# A minibinder against a YjjG-family nucleotidase

The target is a noncanonical pyrimidine nucleotidase of the YjjG family, from Bacteroidota.

Target sequence: MKEYKHLYFDLDRTIWDFEANSHETLVDIFYKYDLQKNIEKEDVFINTYKAHNKKLWDDYGLGKITKKELITKRFLVTLEDFDISNDSIHDMAKQMGIDYITISPTKTKLFPYSHEALSYLKERYKLYVLTNGFRQVQTTKLKNCNLEKYFTKLICSEDVGTQKPKPEIFRYALKTVNAKKSESIMIGDDLNVDIIGAKKVGLDQVYFNPHKKSHDEKPTYEIKSLIDLLEIF

Starting binder sequence: MKTLKLSDLTPEQREKFEEQLKQFNEFYDVDLTPEEFLKFLQNMYNYGFAESIIDSGSGDPEQAAFKWFRELRAQ

All structures and mutation effects described here are computed, not measured by experiment.

## Binder helices 2 and 3

p.Phe49Asn, within the binding region of the binder, is predicted to disfavor binding to the target. In the starting design, our first incumbent, Phe49 of helix 3 rests against target Asp28, Lys32 and Ile103. The mutant cannot be placed reliably on the target, so its contacts are unknown. A small polar amide is plausibly a poor cover for an isoleucine and the aliphatic stem of a lysine.

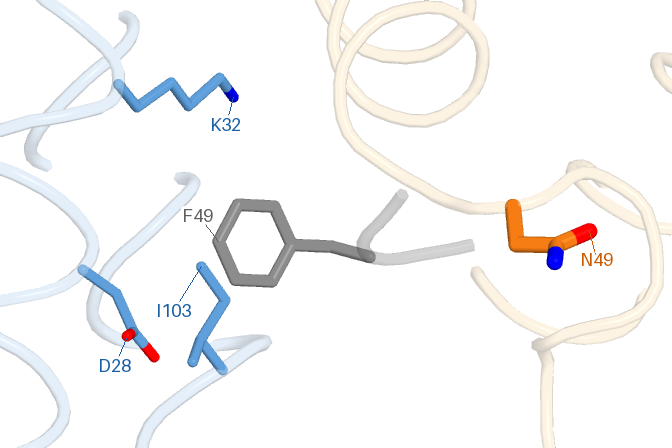
p.Phe49Asn laid onto the earlier design's pose near target Asp28, Lys32 and Ile103, with the old side chain gray, the new one orange and target residues blue. Throughout, dashed lines are the polar contacts of just the one model drawn; the text goes by what most predictions agree on, which may be fewer bonds.

Here's my read on p.Glu36Leu + p.Tyr47Met: probably a large loss in predicted affinity. Both positions lie in helix 2. Binder Glu36 forms a salt bridge with target Lys94 and a backbone-mediated hydrogen bond with Gln95, though it also sits near the like-charged Asp91. Binder Tyr47 leans on target Lys32. The mutant, which has no dependable pose, gives up both a charge and a ring, and either could matter.

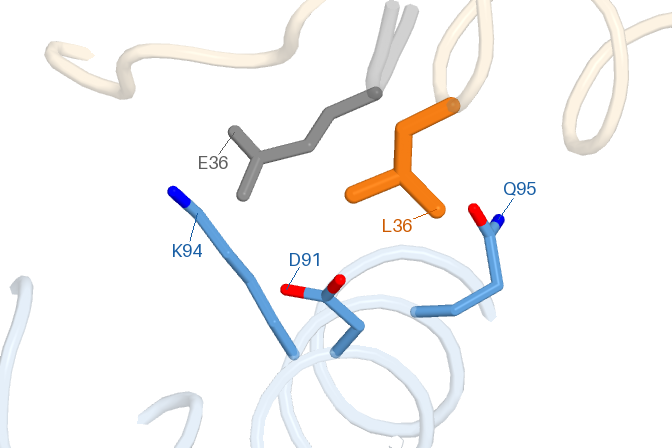
p.Glu36Leu beside target Asp91, Lys94 and Gln95.

The thing to know about p.Asn43Trp is that it is expected to weaken the interaction with the target. Binder Asn43, in helix 2, only grazes target Lys32 and Gln95. A light contact does not guarantee spare room, and the indole may be too bulky here, although the mutant's placement is too uncertain to show a clash.

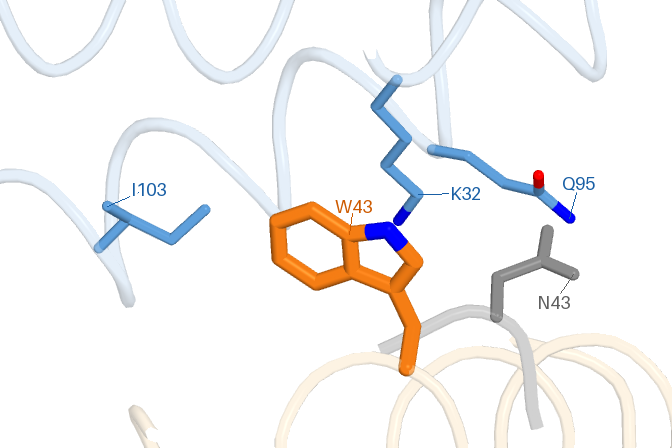
p.Asn43Trp near target Lys32, Gln95 and Ile103.

## Binder helix 1, the following loop and helix 4

p.Phe27Gln + p.Leu32Pro is predicted to strongly disfavor binding. Binder Phe27, in helix 1, lies against target Gln136, while binder Leu32, in the following loop, covers target Lys94 and Ile98. No trustworthy complex emerges for the mutant. Glutamine removes an aromatic face, and proline shortens a hydrophobic side chain while constraining the backbone, so the cost cannot be assigned to one mutation.

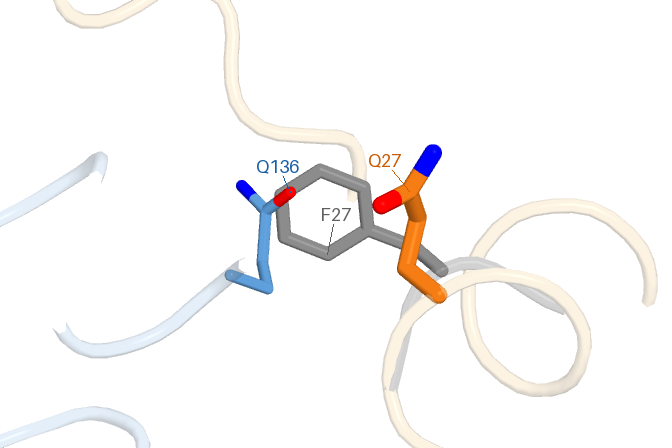
p.Phe27Gln next to target Gln136.

My read on p.Asp29Thr + p.Glu62Arg is a probable loss in modelled affinity. Binder Asp29, in the loop, contacts target Lys67, and binder Glu62, in helix 4, just brushes target Thr102. The pair removes two negative charges and adds a positive one, which may suit a lysine-bearing surface poorly. With the mutant's pose unresolved, this remains a guess.

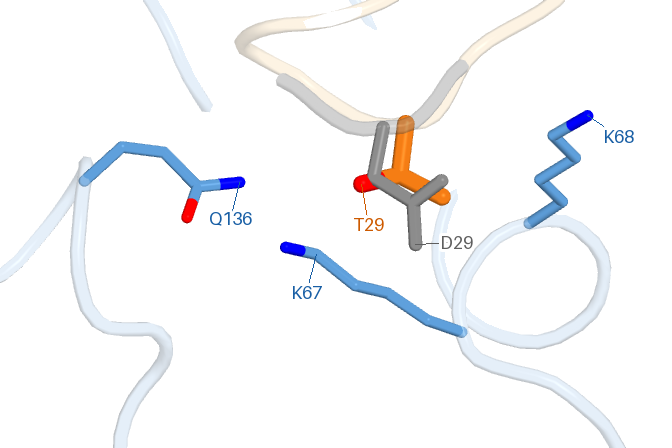
p.Asp29Thr near target Lys67, Lys68 and Gln136.

## Along binder helix 2

The thing to know about p.Tyr47Leu is that it greatly weakens the predicted interaction. The incumbent's Tyr47 lies against target Lys32, whereas the leucine mutant finds no convincing pose. As a lone mutation, it shows that hydrophobicity is not enough at this position. A flat ring can lie along a lysine and interact with its charge, which neither leucine nor the earlier methionine can reproduce.

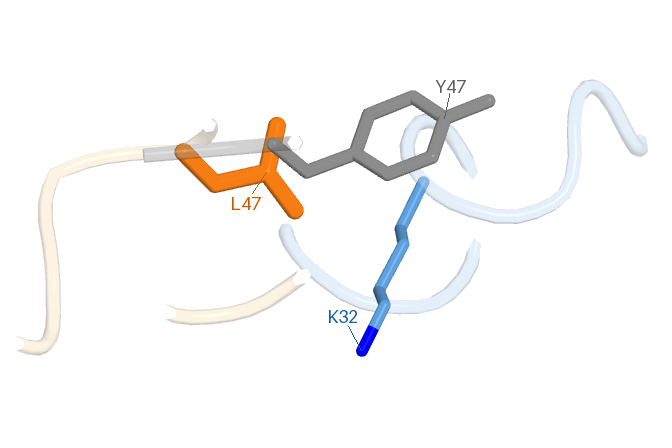
p.Tyr47Leu beside target Lys32.

p.Glu36Gln + p.Met44Tyr, within the binding region, is computed to disfavor binding heavily. Glutamine keeps the shape of binder Glu36 but lacks the charge that pairs with target Lys94. Binder Met44 nestles against target Ile103, where a rigid ring may fit less easily than a flexible chain. Both are inferences from the incumbent, since the mutant's position is unclear.

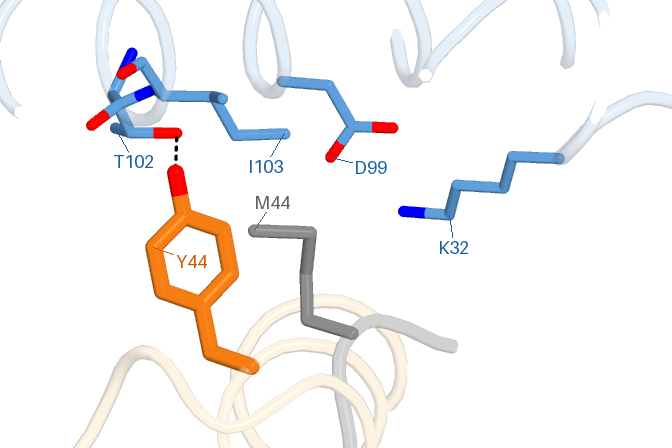
p.Met44Tyr among target Lys32, Asp99, Thr102 and Ile103.

Here's my read on p.Phe27Tyr + p.Glu36Trp: probably a steep drop in predicted affinity. The first mutation adds only a hydroxyl to the ring facing target Gln136. The second puts a large neutral indole where the salt bridge to target Lys94 was. It looks the more disruptive, but the two are not tested apart, and the mutant yields no reliable geometry.

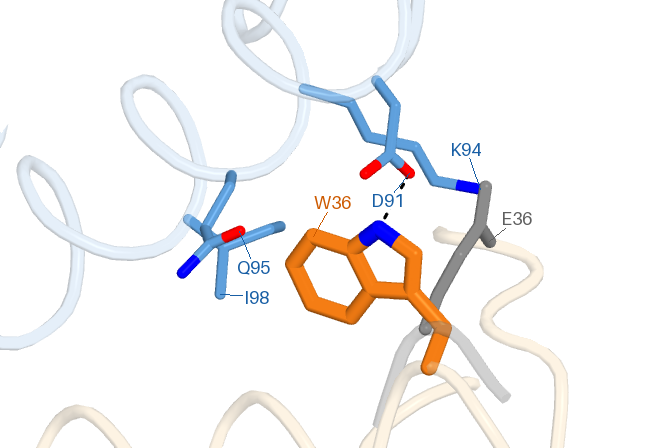
p.Glu36Trp near target Asp91, Lys94, Gln95 and Ile98.

What to know about p.Lys39Ser + p.Phe40Tyr is that it should, by the prediction, weaken the interaction. Binder Lys39 runs alongside target Gln95. Binder Phe40 sits on target Ile98 and Thr102 and shares a backbone-mediated hydrogen bond with Gln95. Serine has little reach, and tyrosine may push a hydroxyl into a largely nonpolar contact, but the mutant's uncertain pose confirms neither idea.

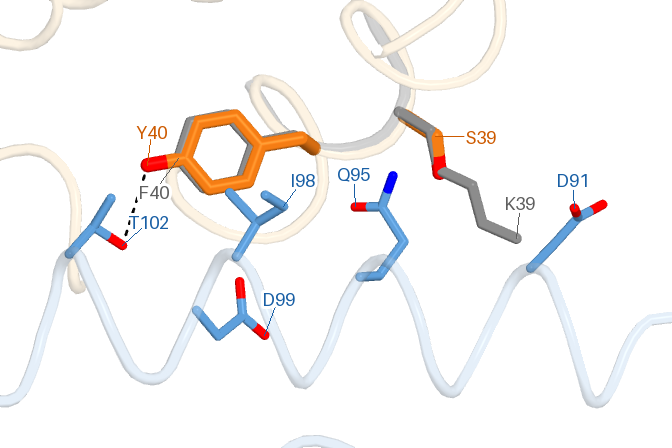
p.Lys39Ser + p.Phe40Tyr with target Asp91, Gln95, Ile98, Asp99 and Thr102.

p.Glu36Ser + p.Met44Tyr is predicted to disfavor binding. Again the acid facing target Lys94 is removed, a ring replaces the methionine on target Ile103, and no firm pose results. The setback is smaller than with glutamine at position 36, for reasons the contacts do not reveal. All four replacements of Glu36 accompany losses, but each has a partner mutation. The starting design remains the incumbent.

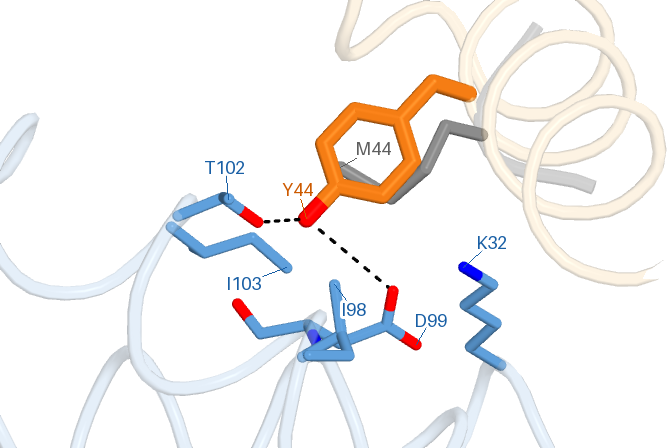
p.Met44Tyr near target Lys32, Ile98, Asp99, Thr102 and Ile103.

## Binder helices 3 and 4

Here's my read on p.Phe49Leu + p.Ser52Gln: probably a large gain in predicted affinity. Leu49 keeps the contact with target Asp28 but lets go of Lys32 and Ile103. Binder Ser52 has no consistent partner, whereas the longer Gln52 hydrogen-bonds to target Thr106 and Lys107. Elsewhere, binder Tyr47 picks up target Tyr31, and binder Asp29 leaves target Lys67.

The new hydrogen bonds are an attractive explanation, though the mutations are not separated. Leucine, unlike the earlier asparagine, also keeps position 49 nonpolar, which may matter more than having a ring. This mutant becomes the incumbent.

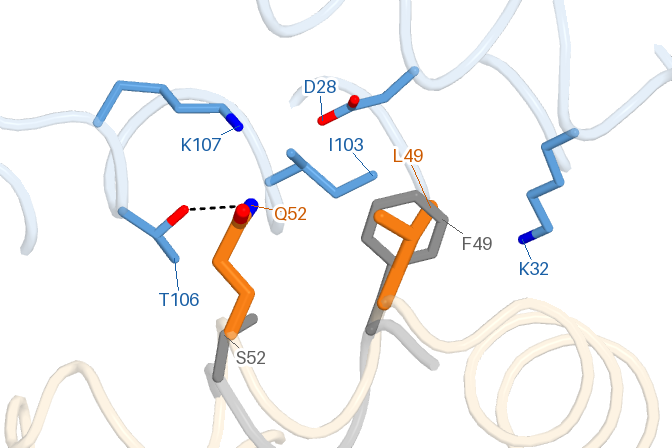
p.Phe49Leu + p.Ser52Gln with target Asp28, Lys32, Ile103, Thr106 and Lys107.

The thing to know about p.Gln52Tyr is that it sharply weakens the modelled interaction. Tyrosine only skims target Asp28, Thr106 and Lys107, and both of the glutamine's hydrogen bonds disappear. Binder Asp60 also stops resting against target Thr140. This single mutation supports a real role for Gln52, whose flexible amide presumably reaches partners that a stiff phenol cannot.

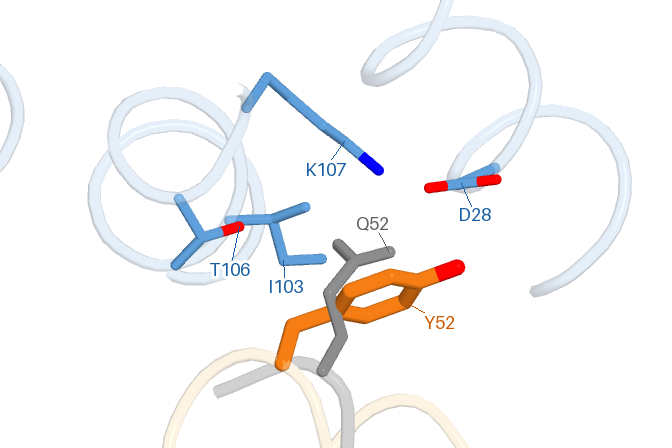
p.Gln52Tyr near target Asp28, Ile103, Thr106 and Lys107.

p.Glu62Ala, within the binding region, is predicted to strongly favor binding. Glu62 now lies against target Thr102, and alanine preserves that contact with just a methyl group. Binder Met44 gains contact with target Asp99, and binder Ile53 with Thr102. In exchange, binder Phe27 loses a backbone-mediated hydrogen bond to target Gln136, and binder Asp60 loses its packing against target Thr140.

Removing a long, charged side chain may spare the cost of stripping away its water and let neighbors settle closer. That reading also fits the earlier loss with arginine here. The mutant is the new incumbent.

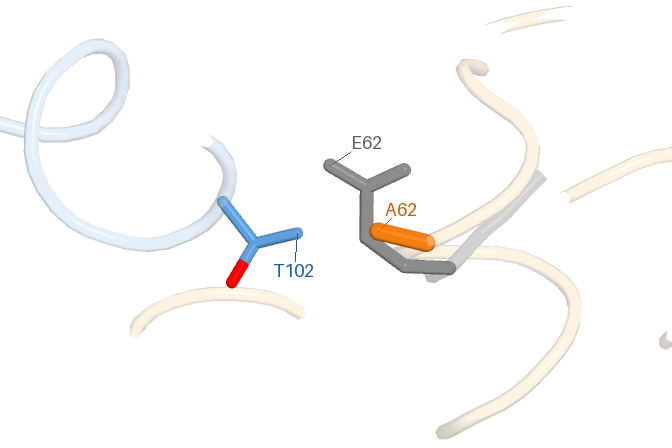
p.Glu62Ala beside target Thr102.

My read on p.Glu71Lys is probably no real difference in predicted affinity. Neither side chain at this helix 4 position makes lasting contact with the target, which likely explains why even a charge reversal passes unnoticed. The incumbent keeps Glu71.

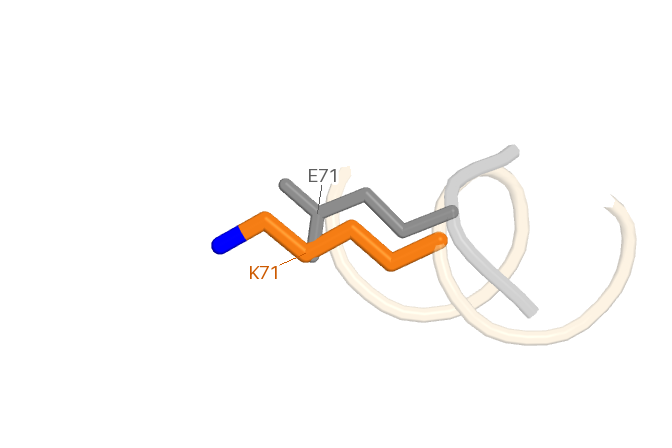
p.Glu71Lys, with no target residue close enough to be drawn.

## Binder helix 2 and the loop before helix 4

The point about p.Lys39Leu + p.Asp60Tyr is that it is expected to weaken the interaction. Leu39 still meets target Gln95, but Tyr60 merely rests on target Thr140, where the aspartate made a hydrogen bond. Binder Gly57 gains a backbone-mediated hydrogen bond to target Asn144, while binder Asp29 comes near the like-charged target Glu158. The lost bond and the repulsion may outweigh the gain, and the leucine could contribute too.

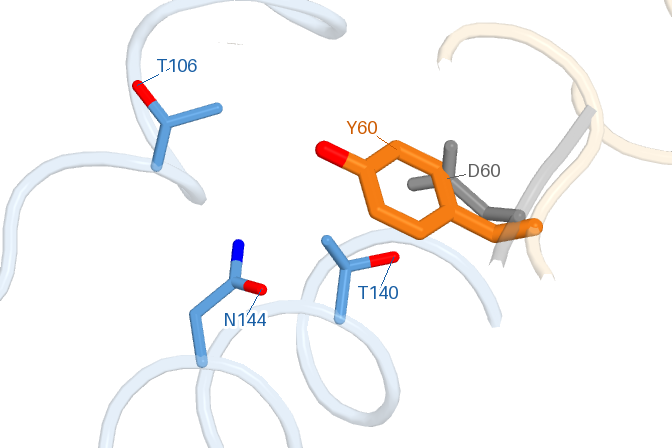
p.Asp60Tyr near target Thr106, Thr140 and Asn144.

p.Asn43Gly + p.Gly57Lys is computed to favor binding. Position 43 stays at the fringe of target Lys32. Gly57 hardly reaches target Asn144, but Lys57 forms a backbone-mediated hydrogen bond with it. Binder Ser58 gains contact with target Thr140, while binder Ser56 loosens from target Thr106.

No salt bridge appears, so the lysine may act by shaping the loop. Glycine at position 43 is also consistent with the earlier hint that bulk is unwelcome there. The credit cannot be divided, and both mutations pass into the incumbent.

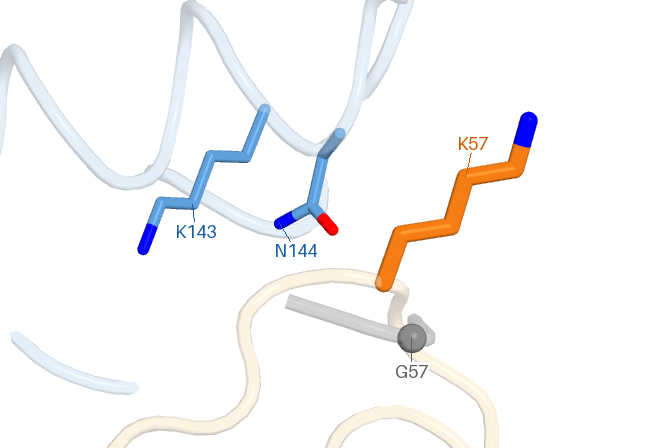
p.Gly57Lys near target Lys143 and Asn144.

Here's my read on p.Lys39Arg + p.Ser56Pro: probably a loss in predicted affinity. Arg39 retains the contact with target Gln95, and Pro56 presses on target Thr106 and Asn144, which serine only grazes. However, binder Met44 shifts from target Asp99 to Lys32, and binder Ser58 loses its packing on target Thr140. Proline may gain local contact at the price of the loop's wider fit, though arginine cannot be excluded as a cause.

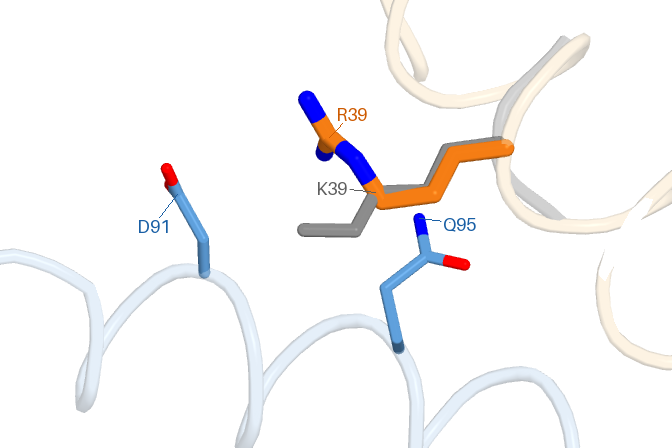
p.Lys39Arg beside target Asp91 and Gln95.

## The interface as a whole

The best design carries p.Asn43Gly + p.Phe49Leu + p.Ser52Gln + p.Gly57Lys + p.Glu62Ala. It is predicted to bind far better than the starting design, and its interface is modelled with confidence.

Final binder sequence: MKTLKLSDLTPEQREKFEEQLKQFNEFYDVDLTPEEFLKFLQGMYNYGLAEQIIDSKSGDPAQAAFKWFRELRAQ

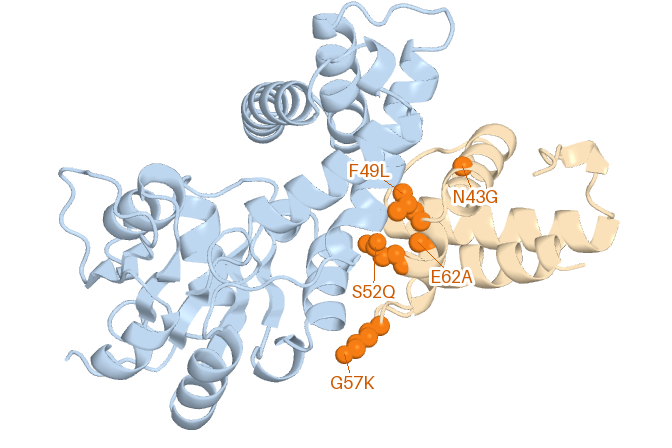
The whole final complex, with the target pale blue, the binder pale orange and the side chains that differ from the start as orange spheres.

The predictions favor a nonpolar center over target Ile98, Ile101, Thr102 and Ile103, supplied by binder Phe24, Tyr28, Val30, Leu32, Phe40, Met44 and Ile53. Most of these are supported by their modelled contacts and are not tested individually. Single mutations give firmer guidance: a small, uncharged residue at binder position 62 against target Thr102, an aromatic ring at 47 against target Tyr31 and Lys32, and a flexible amide at 52. In the final model, that amide keeps its hydrogen bond to target Lys107. Position 49 appears to want a nonpolar side chain, and position 43 a small one.

Around this center, the predictions favor matched polar partners, although the evidence comes from contacts and paired mutations. Binder Glu36 and Asp29 form salt bridges with target Lys94 and Lys68, respectively, and binder Asp60 hydrogen-bonds to target Thr140. Binder Lys57 and Ser58 engage target Asn144 through backbone-mediated bonds. Binder Phe27 and Lys39, facing target Gln136 and Gln95, are best kept, since no mutant that replaces either improves the prediction.

The models argue most directly against tryptophan at binder position 43, leucine at 47, asparagine at 49, tyrosine at 52 and glutamate at 62. More tentatively, they advise against neutralizing Glu36, putting tyrosine at 40, 44 or 60, or placing proline in the contact loops.